Our starting design is a nanobody of 113 residues, modelled with all three of its CDR loops against a CobQ/CobB/MinD/ParA nucleotide binding domain-containing protein from unclassified Betaproteobacteria. Every structure and every effect on binding here comes from a prediction model, so treat them as plausible guesses, not measurements.

Here is the target: MIVTLYSTKGGCGKTTLALCLAAYWSRRRSTVLVDADPQASLELCDKQVLPVPIVRDTSEDIGKTVARLAKDYERVVVDTAGFKRKKNLDALTQADFVLIPCKPSPFDVREAVAAVGLVREIAESKERRRRPIHHGIVLTMAQRTAITAQIRQDLIATEMPILSAQIGQRVAFVETPLAGLPEEDSVAFLEVRLLAKEIRRRANG

And here is the starting nanobody, which we number straight along the chain: QVQLQESGGGLVQPGGSLRLSCAASGTTRPLAVLGWYRQAPGKERELVASIFLLGPTDYAESVEGRFTISRDNVKNTLYLQMNSLKPEDTAMYYCRDVETKSWGQGTQVTVSS

Predicted complex (target, then binder):
Amino acid sequence: MIVTLYSTKGGCGKTTLALCLAAYWSRRRSTVLVDADPQASLELCDKQVLPVPIVRDTSEDIGKTVARLAKDYERVVVDTAGFKRKKNLDALTQADFVLIPCKPSPFDVREAVAAVGLVREIAESKERRRRPIHHGIVLTMAQRTAITAQIRQDLIATEMPILSAQIGQRVAFVETPLAGLPEEDSVAFLEVRLLAKEIRRRANG
Amino acid sequence: QVQLQESGGGLVQPGGSLRLSCAASGTTRPLAVLGWYRQAPGKERELVASIFLLGPTDYAESVEGRFTISRDNVKNTLYLQMNSLKPEDTAMYYCRDVETKSWGQGTQVTVSS
């Protein structure tokens, strides 16, 4: 199963979420994380606490790399660059599921809707040969606020693919590169678990 | 300080049903994430089911399709409906407020013929 994280905007927690999902799945599944971000922020991770294989590929051939890795790994997590490029399109074309992180702000919502539009265009392309690309928006850095609730309702009302899972604004996620996955008995861990299971279910359907 | 009190455990035959309840007190705010955990003799405590205030639920693979977690925010009470019980479900069941890391005292569930 290939899960590609995509956003048109930085600072939405995409890279941290890619790392959390890869680390979560690696506990029971052969898992690899593909670092396609030119900024290489995943090089800062402590391999003792996050023993996930990381393959760096920022080339135009990333689609071939992802497809090859999917033969050897049960889970391939792809952390894309934060803007539209040809290599991002290749990574999206290979995906079984595209995860679109979105902060609960009107500006970030506009960017997430644009990302959904791009995924739907690729799904209708000849390269996909009528294979669906499952996709969903996950609210990240969420707080229990009226604004967050209203944004969720607006996304539902406009028939956007908003996931039931959401990722709170939590210190445990900021610490993940050096401290690893949140503690199994924490809210942060249960959020990652819920998200990972929802992605699995939607990728099958 | 949140206080949690479980009830509804007991002895039941295989294929039977039980409903666990957990009353929460010491707070007026709805609890963000509630969970049921269980511990069998000689084993580690494990998550059985969780429920978020916004509605999402999650289950351990071993209980999915048989157990249903729910909550009543007016009564501030968590429930676990356990159907098609198996001997492997025998454990002490604990209610937890995940955010505050508070535990109840537990209620025993025993499934035997």

The nanobody sits on a helix near the target's C-terminus and on the loops beside it. Along that helix, the target offers a hydrophobic strip of V187, L190 and L194, which the binder covers with V33, F52, P56 and V98. Around the strip lie charged residues. The binder's D58 forms salt bridges with the target's R193 and K197, which also hydrogen-bond to the backbone of binder Y59. Binder R96 pairs with target D185, and binder E61 with target R28. In CDR1, A32 rests against the target's R144, and the backbone of P30 hydrogen-bonds to it.

We compare each variant with the parent, meaning the best design so far. We begin with A32Y+F52L+R96S, which is predicted to diminish binding severely. The model finds no convincing pose, so we can reason only from the parent. There, F52 covers the target's L190, E191 and L194, and R96 grips target D185. Leucine offers less surface and serine cannot form a salt bridge, while tyrosine adds bulk beside target R144. We cannot tell which mutation matters most.

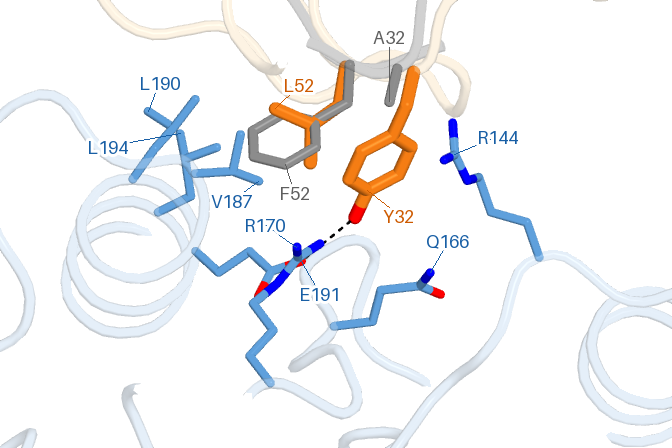
A32Y and F52L near target R144, V187, L190, E191 and L194, with old side chains in gray, new ones in orange and target residues in blue. The close-ups each come from a single predicted structure, whose polar contacts are dashed; a bond that most other predictions lack is treated as absent in the text.

P30L+D58E is predicted to be highly damaging, and leaves the binder without a reliable placement. Glutamate keeps the charge of D58, but its extra carbon may spoil the fit to target R193 and K197. Replacing proline could also loosen CDR1 where its backbone meets target R144.

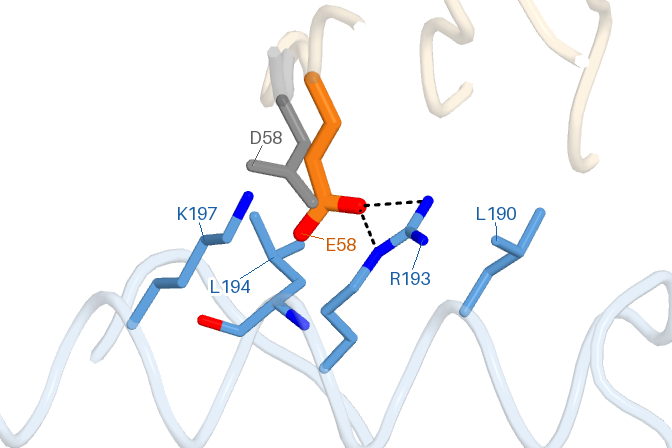
D58E beside target L190, R193, L194 and K197.

Next is Y59F+V98L, predicted to bind far worse. Again the pose is uncertain. Y59 reaches the target through its backbone, which phenylalanine retains, so that contact offers no obvious explanation. V98 lies against target S186, V187 and L190, where a longer, differently branched leucine might fit poorly.

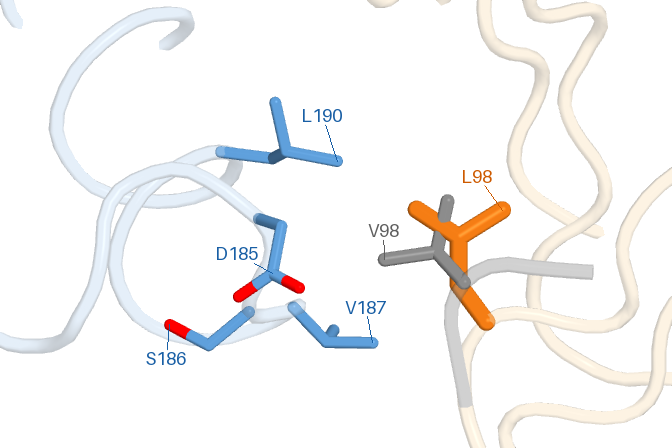
V98L next to target D185, S186, V187 and L190.

With S50D+P56G, the predicted effect is strongly deleterious. No trustworthy complex emerges. S50 only grazes target L190, and aspartate would bring a charge to that greasy surface. Glycine removes the ring that meets target S164 and L194, and makes CDR2 more flexible. Either could contribute.

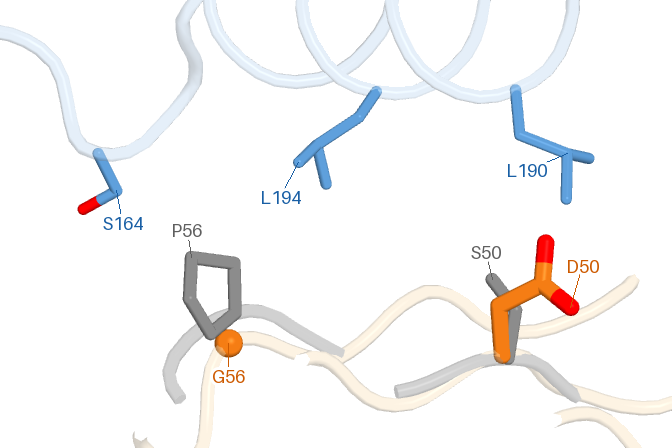
S50D and P56G near target S164, L190 and L194, with the variant laid onto the parent's pose.

T57S+D58G is predicted to diminish binding sharply. The model cannot settle on an arrangement. T57 has only a marginal contact with target L194, whereas glycine at 58 gives up the salt bridges to target R193 and K197. That makes D58G the likelier cause, although we never see it alone.

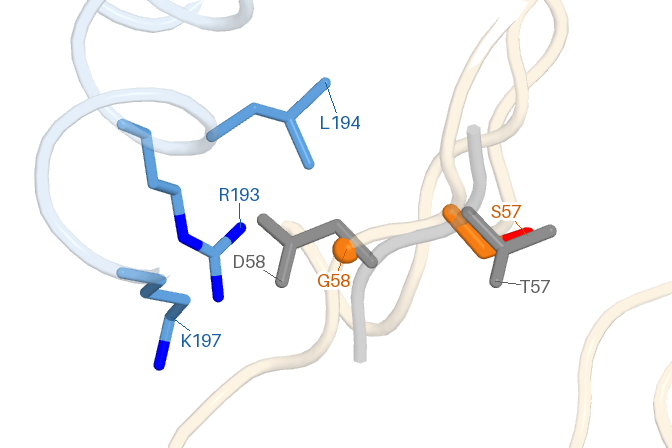
T57S and D58G by target R193, L194 and K197.

Now take F52L+L54S, which is predicted to bind worse. The nanobody moves to another pose, with L52 against target P106 and V109, and S54 hydrogen-bonding to target Q150 and D154. These new contacts belong to a less favored complex. Perhaps the smaller side chain at 52 holds the original helix less well, but the two mutations are not separated.

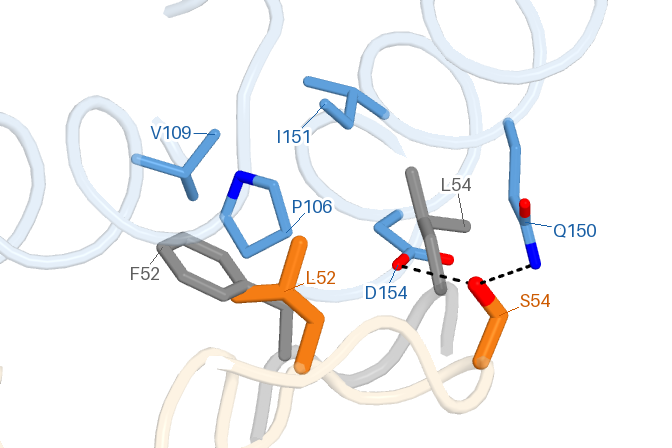
F52L and L54S near target P106, V109, Q150, I151 and D154, with the parent laid onto the new pose.

The single mutation L53N is predicted to boost binding. Both leucine and asparagine just brush the target's R144, so the contacts do not explain the gain. A polar amide may simply suit this spot near an arginine better than a hydrocarbon does. This variant becomes the parent.

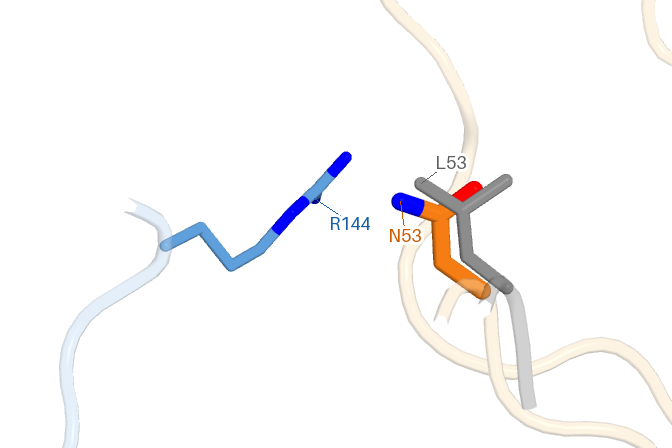
L53N beside target R144.

On that parent, P56L is predicted to be very damaging. Yet leucine touches the same target residues as proline, S164 and L194, and nothing in those contacts accounts for the drop. Proline stays in the parent.

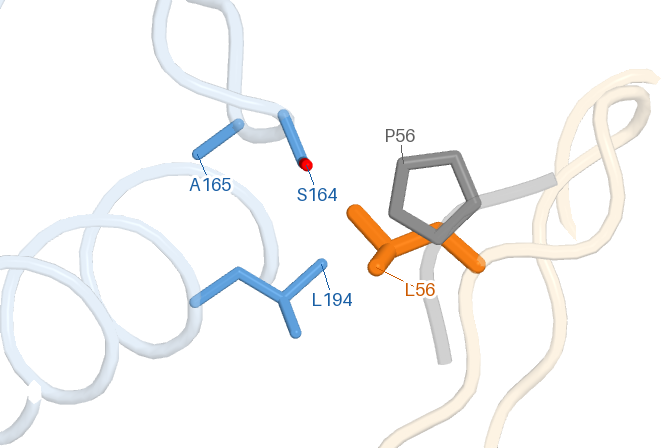
P56L with target S164, A165 and L194.

For N53L+P56L+D58E, the prediction is worse binding. The nanobody relocates: L53 lies by target D154, A157 and T158, L56 meets target P106, I147 and I151, and E58 pairs with target R110 instead of R193 and K197. The variant undoes a helpful mutation and repeats two from unfavorable variants, so no single one can take the blame.

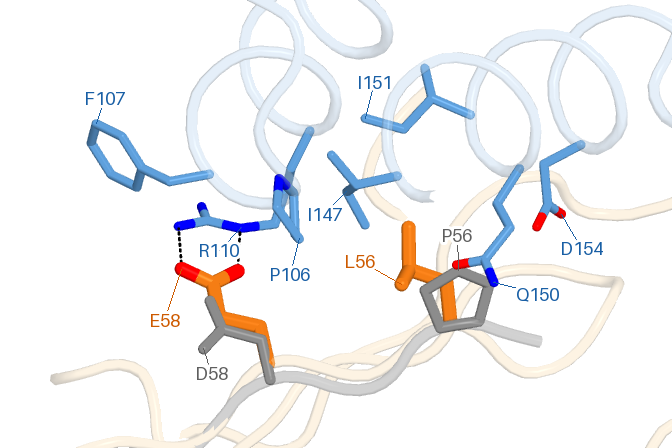
P56L and D58E near target P106, F107, R110, I147 and I151, with the parent laid onto the new pose.

V33L on its own is predicted to be deleterious. Valine touches target V187, and leucine extends that contact to target L190. We might expect more hydrophobic contact to help, so the contacts leave this result unexplained.

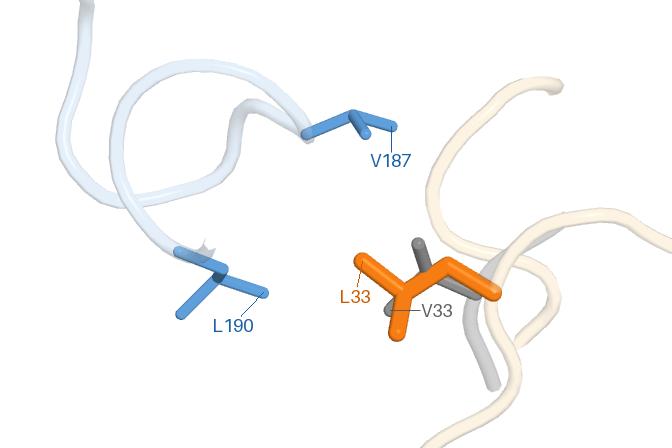
V33L against target V187 and L190.

Then comes A32Y+V33L+L54D, which is predicted to be advantageous. Where alanine now hardly reaches target R144, tyrosine lies against both R144 and V187 and hydrogen-bonds to target E191. Its ring and hydroxyl suit a place where nonpolar and charged surfaces meet. L33 again spans target V187 and L190, while D54 sits loosely near target R152 and Q166. There are losses too: the P30 backbone bond to target R144, the F52 contact with target L190, and the P56 contact with target L194. Since V33L alone is unfavorable, the gain presumably depends on one or both of its companions. We carry all three mutations forward.

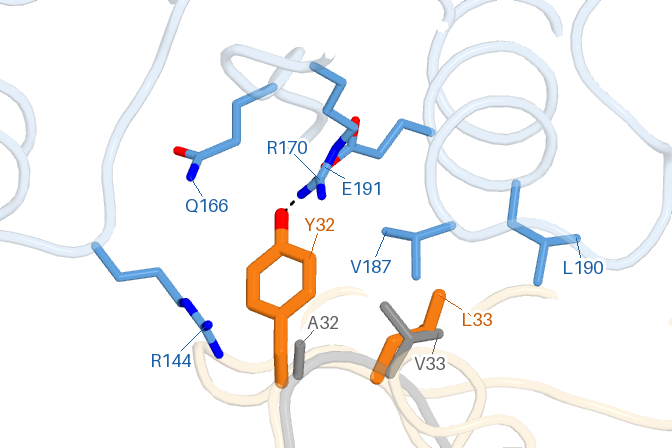
A32Y and V33L among target R144, Q166, R170, V187, L190 and E191.

From this new parent, Y32D+L33V+V98M is predicted to bind worse. Aspartate only skims target R144 and R170, losing the tyrosine's packing and its hydrogen bond to target E191. V33 withdraws from target L190, and M98 keeps L190 but loses target V187. Binder L47 and F52 pick up contacts, while P56 and D58 shed some. The loss of the tyrosine ring is a plausible cause, though not an isolated one.

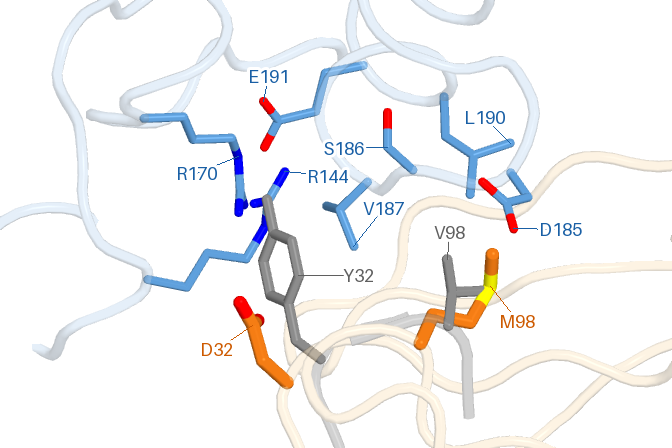
Y32D and V98M near target R144, R170, D185, V187, L190 and E191.

We return to P56L, and here it is predicted to be beneficial. In this parent, proline touches only target S164, whereas leucine also reaches target R144 and L194. The neighbors adjust as well. Binder Y32 trades its hydrogen bond to target E191 for bonds to target Q143 and the backbone of R144, and F52 gains contact with that arginine. Binder R29 is no longer close to the like-charged R144, although D58 loses some packing against target K197.

Why does the same mutation go both ways? Earlier, proline already reaches target L194, leaving leucine nothing to add. With Y32, L33 and D54 present, that contact is missing, and leucine may be filling the gap. This could explain the gain here, though not the size of the earlier loss. L56 joins the parent.

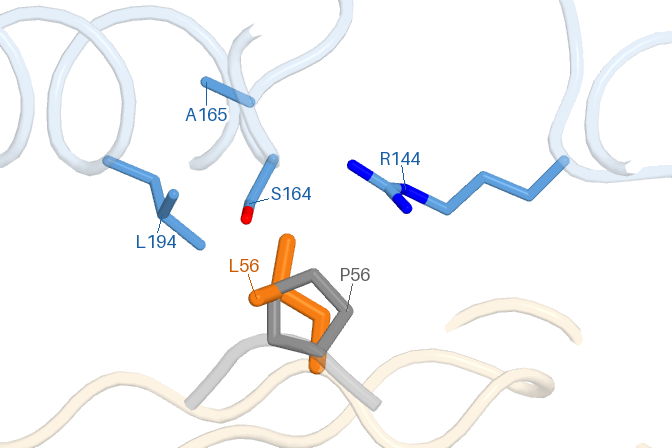
P56L with target R144, S164, A165 and L194.

F52W+V98N is predicted to boost binding. The parent's phenylalanine touches target R144 and E191, and the larger tryptophan keeps both while covering target L190 and L194. A broad ring can lie across leucines and the aliphatic stems of charged residues alike. N98 gives up target S186 and V187, stays against L190, and hydrogen-bonds to the backbone of target D185 as binder R96 loses its own bond to that backbone. Binder Y37 also comes to rest on D185. Both mutations look useful, though we cannot divide the credit, and both are kept.

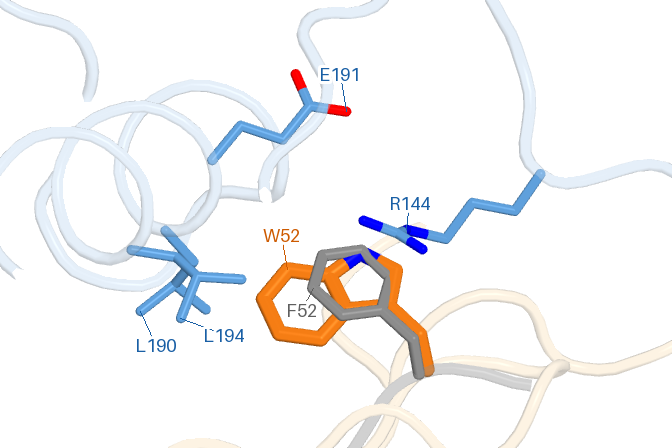
F52W against target R144, L190, E191 and L194.

Y32D+W52K is predicted to be severely deleterious. The model no longer places the nanobody with any confidence. Both aromatic rings that flank target R144 are gone, along with the tyrosine's hydrogen bonds. Lysine might pair with target E191, but it would also bring a positive charge close to R144 and the hydrophobic strip. The parent stands.

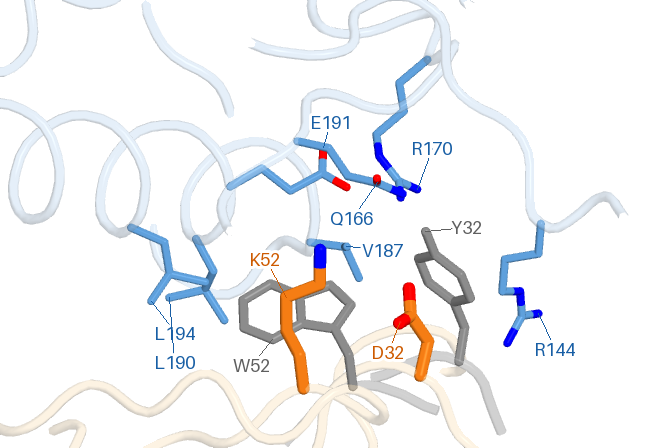
Y32D and W52K among target R144, Q166, R170, V187, L190, E191 and L194.

The best design overall therefore carries A32Y+V33L+F52W+L53N+L54D+P56L+V98N. It is predicted to bind far better than the start, with a confidently modelled interface. In this complex, N53 hydrogen-bonds to the backbone of target R144 and D54 forms a salt bridge with its side chain, contacts that neither makes when first introduced.

Here is its sequence: QVQLQESGGGLVQPGGSLRLSCAASGTTRPLYLLGWYRQAPGKERELVASIWNDGLTDYAESVEGRFTISRDNVKNTLYLQMNSLKPEDTAMYYCRDNETKSWGQGTQVTVSS

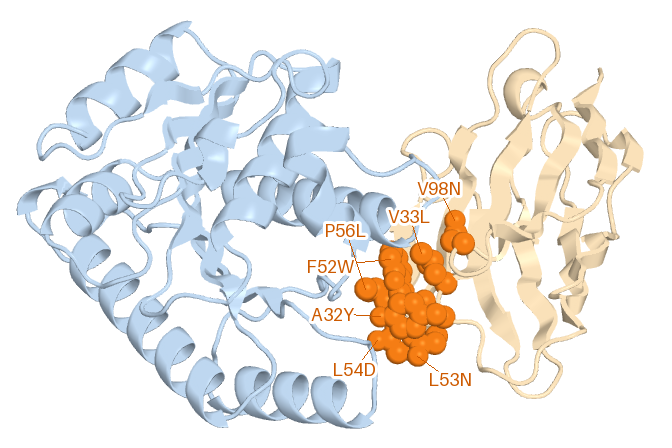
The whole final complex, with the target in pale blue, the binder in pale orange and the side chains that differ from the start as orange spheres.

So what does this target want from a binder? The predictions favor broad coverage of its V187, L190 and L194, with aromatic rings that also reach its R144. On the binder, that means tyrosine at 32 and tryptophan at 52, supported by leucines at 33 and 56. Those leucines depend on their surroundings, since each is unfavorable when added alone to an earlier parent.

Around this core, the predictions favor matched polar groups: asparagine at 53 and aspartate at 54 for target R144, aspartate at 58 and the backbone of 59 for target R193 and K197, and arginine at 96 with asparagine at 98 for target D185. They argue against charged replacements for the rings at 32 and 52, leucine at 52, changes to D58 or R96, and longer hydrophobic side chains at 98. Those warnings all come from combined mutations, so they are firmer about the combinations than about any one residue.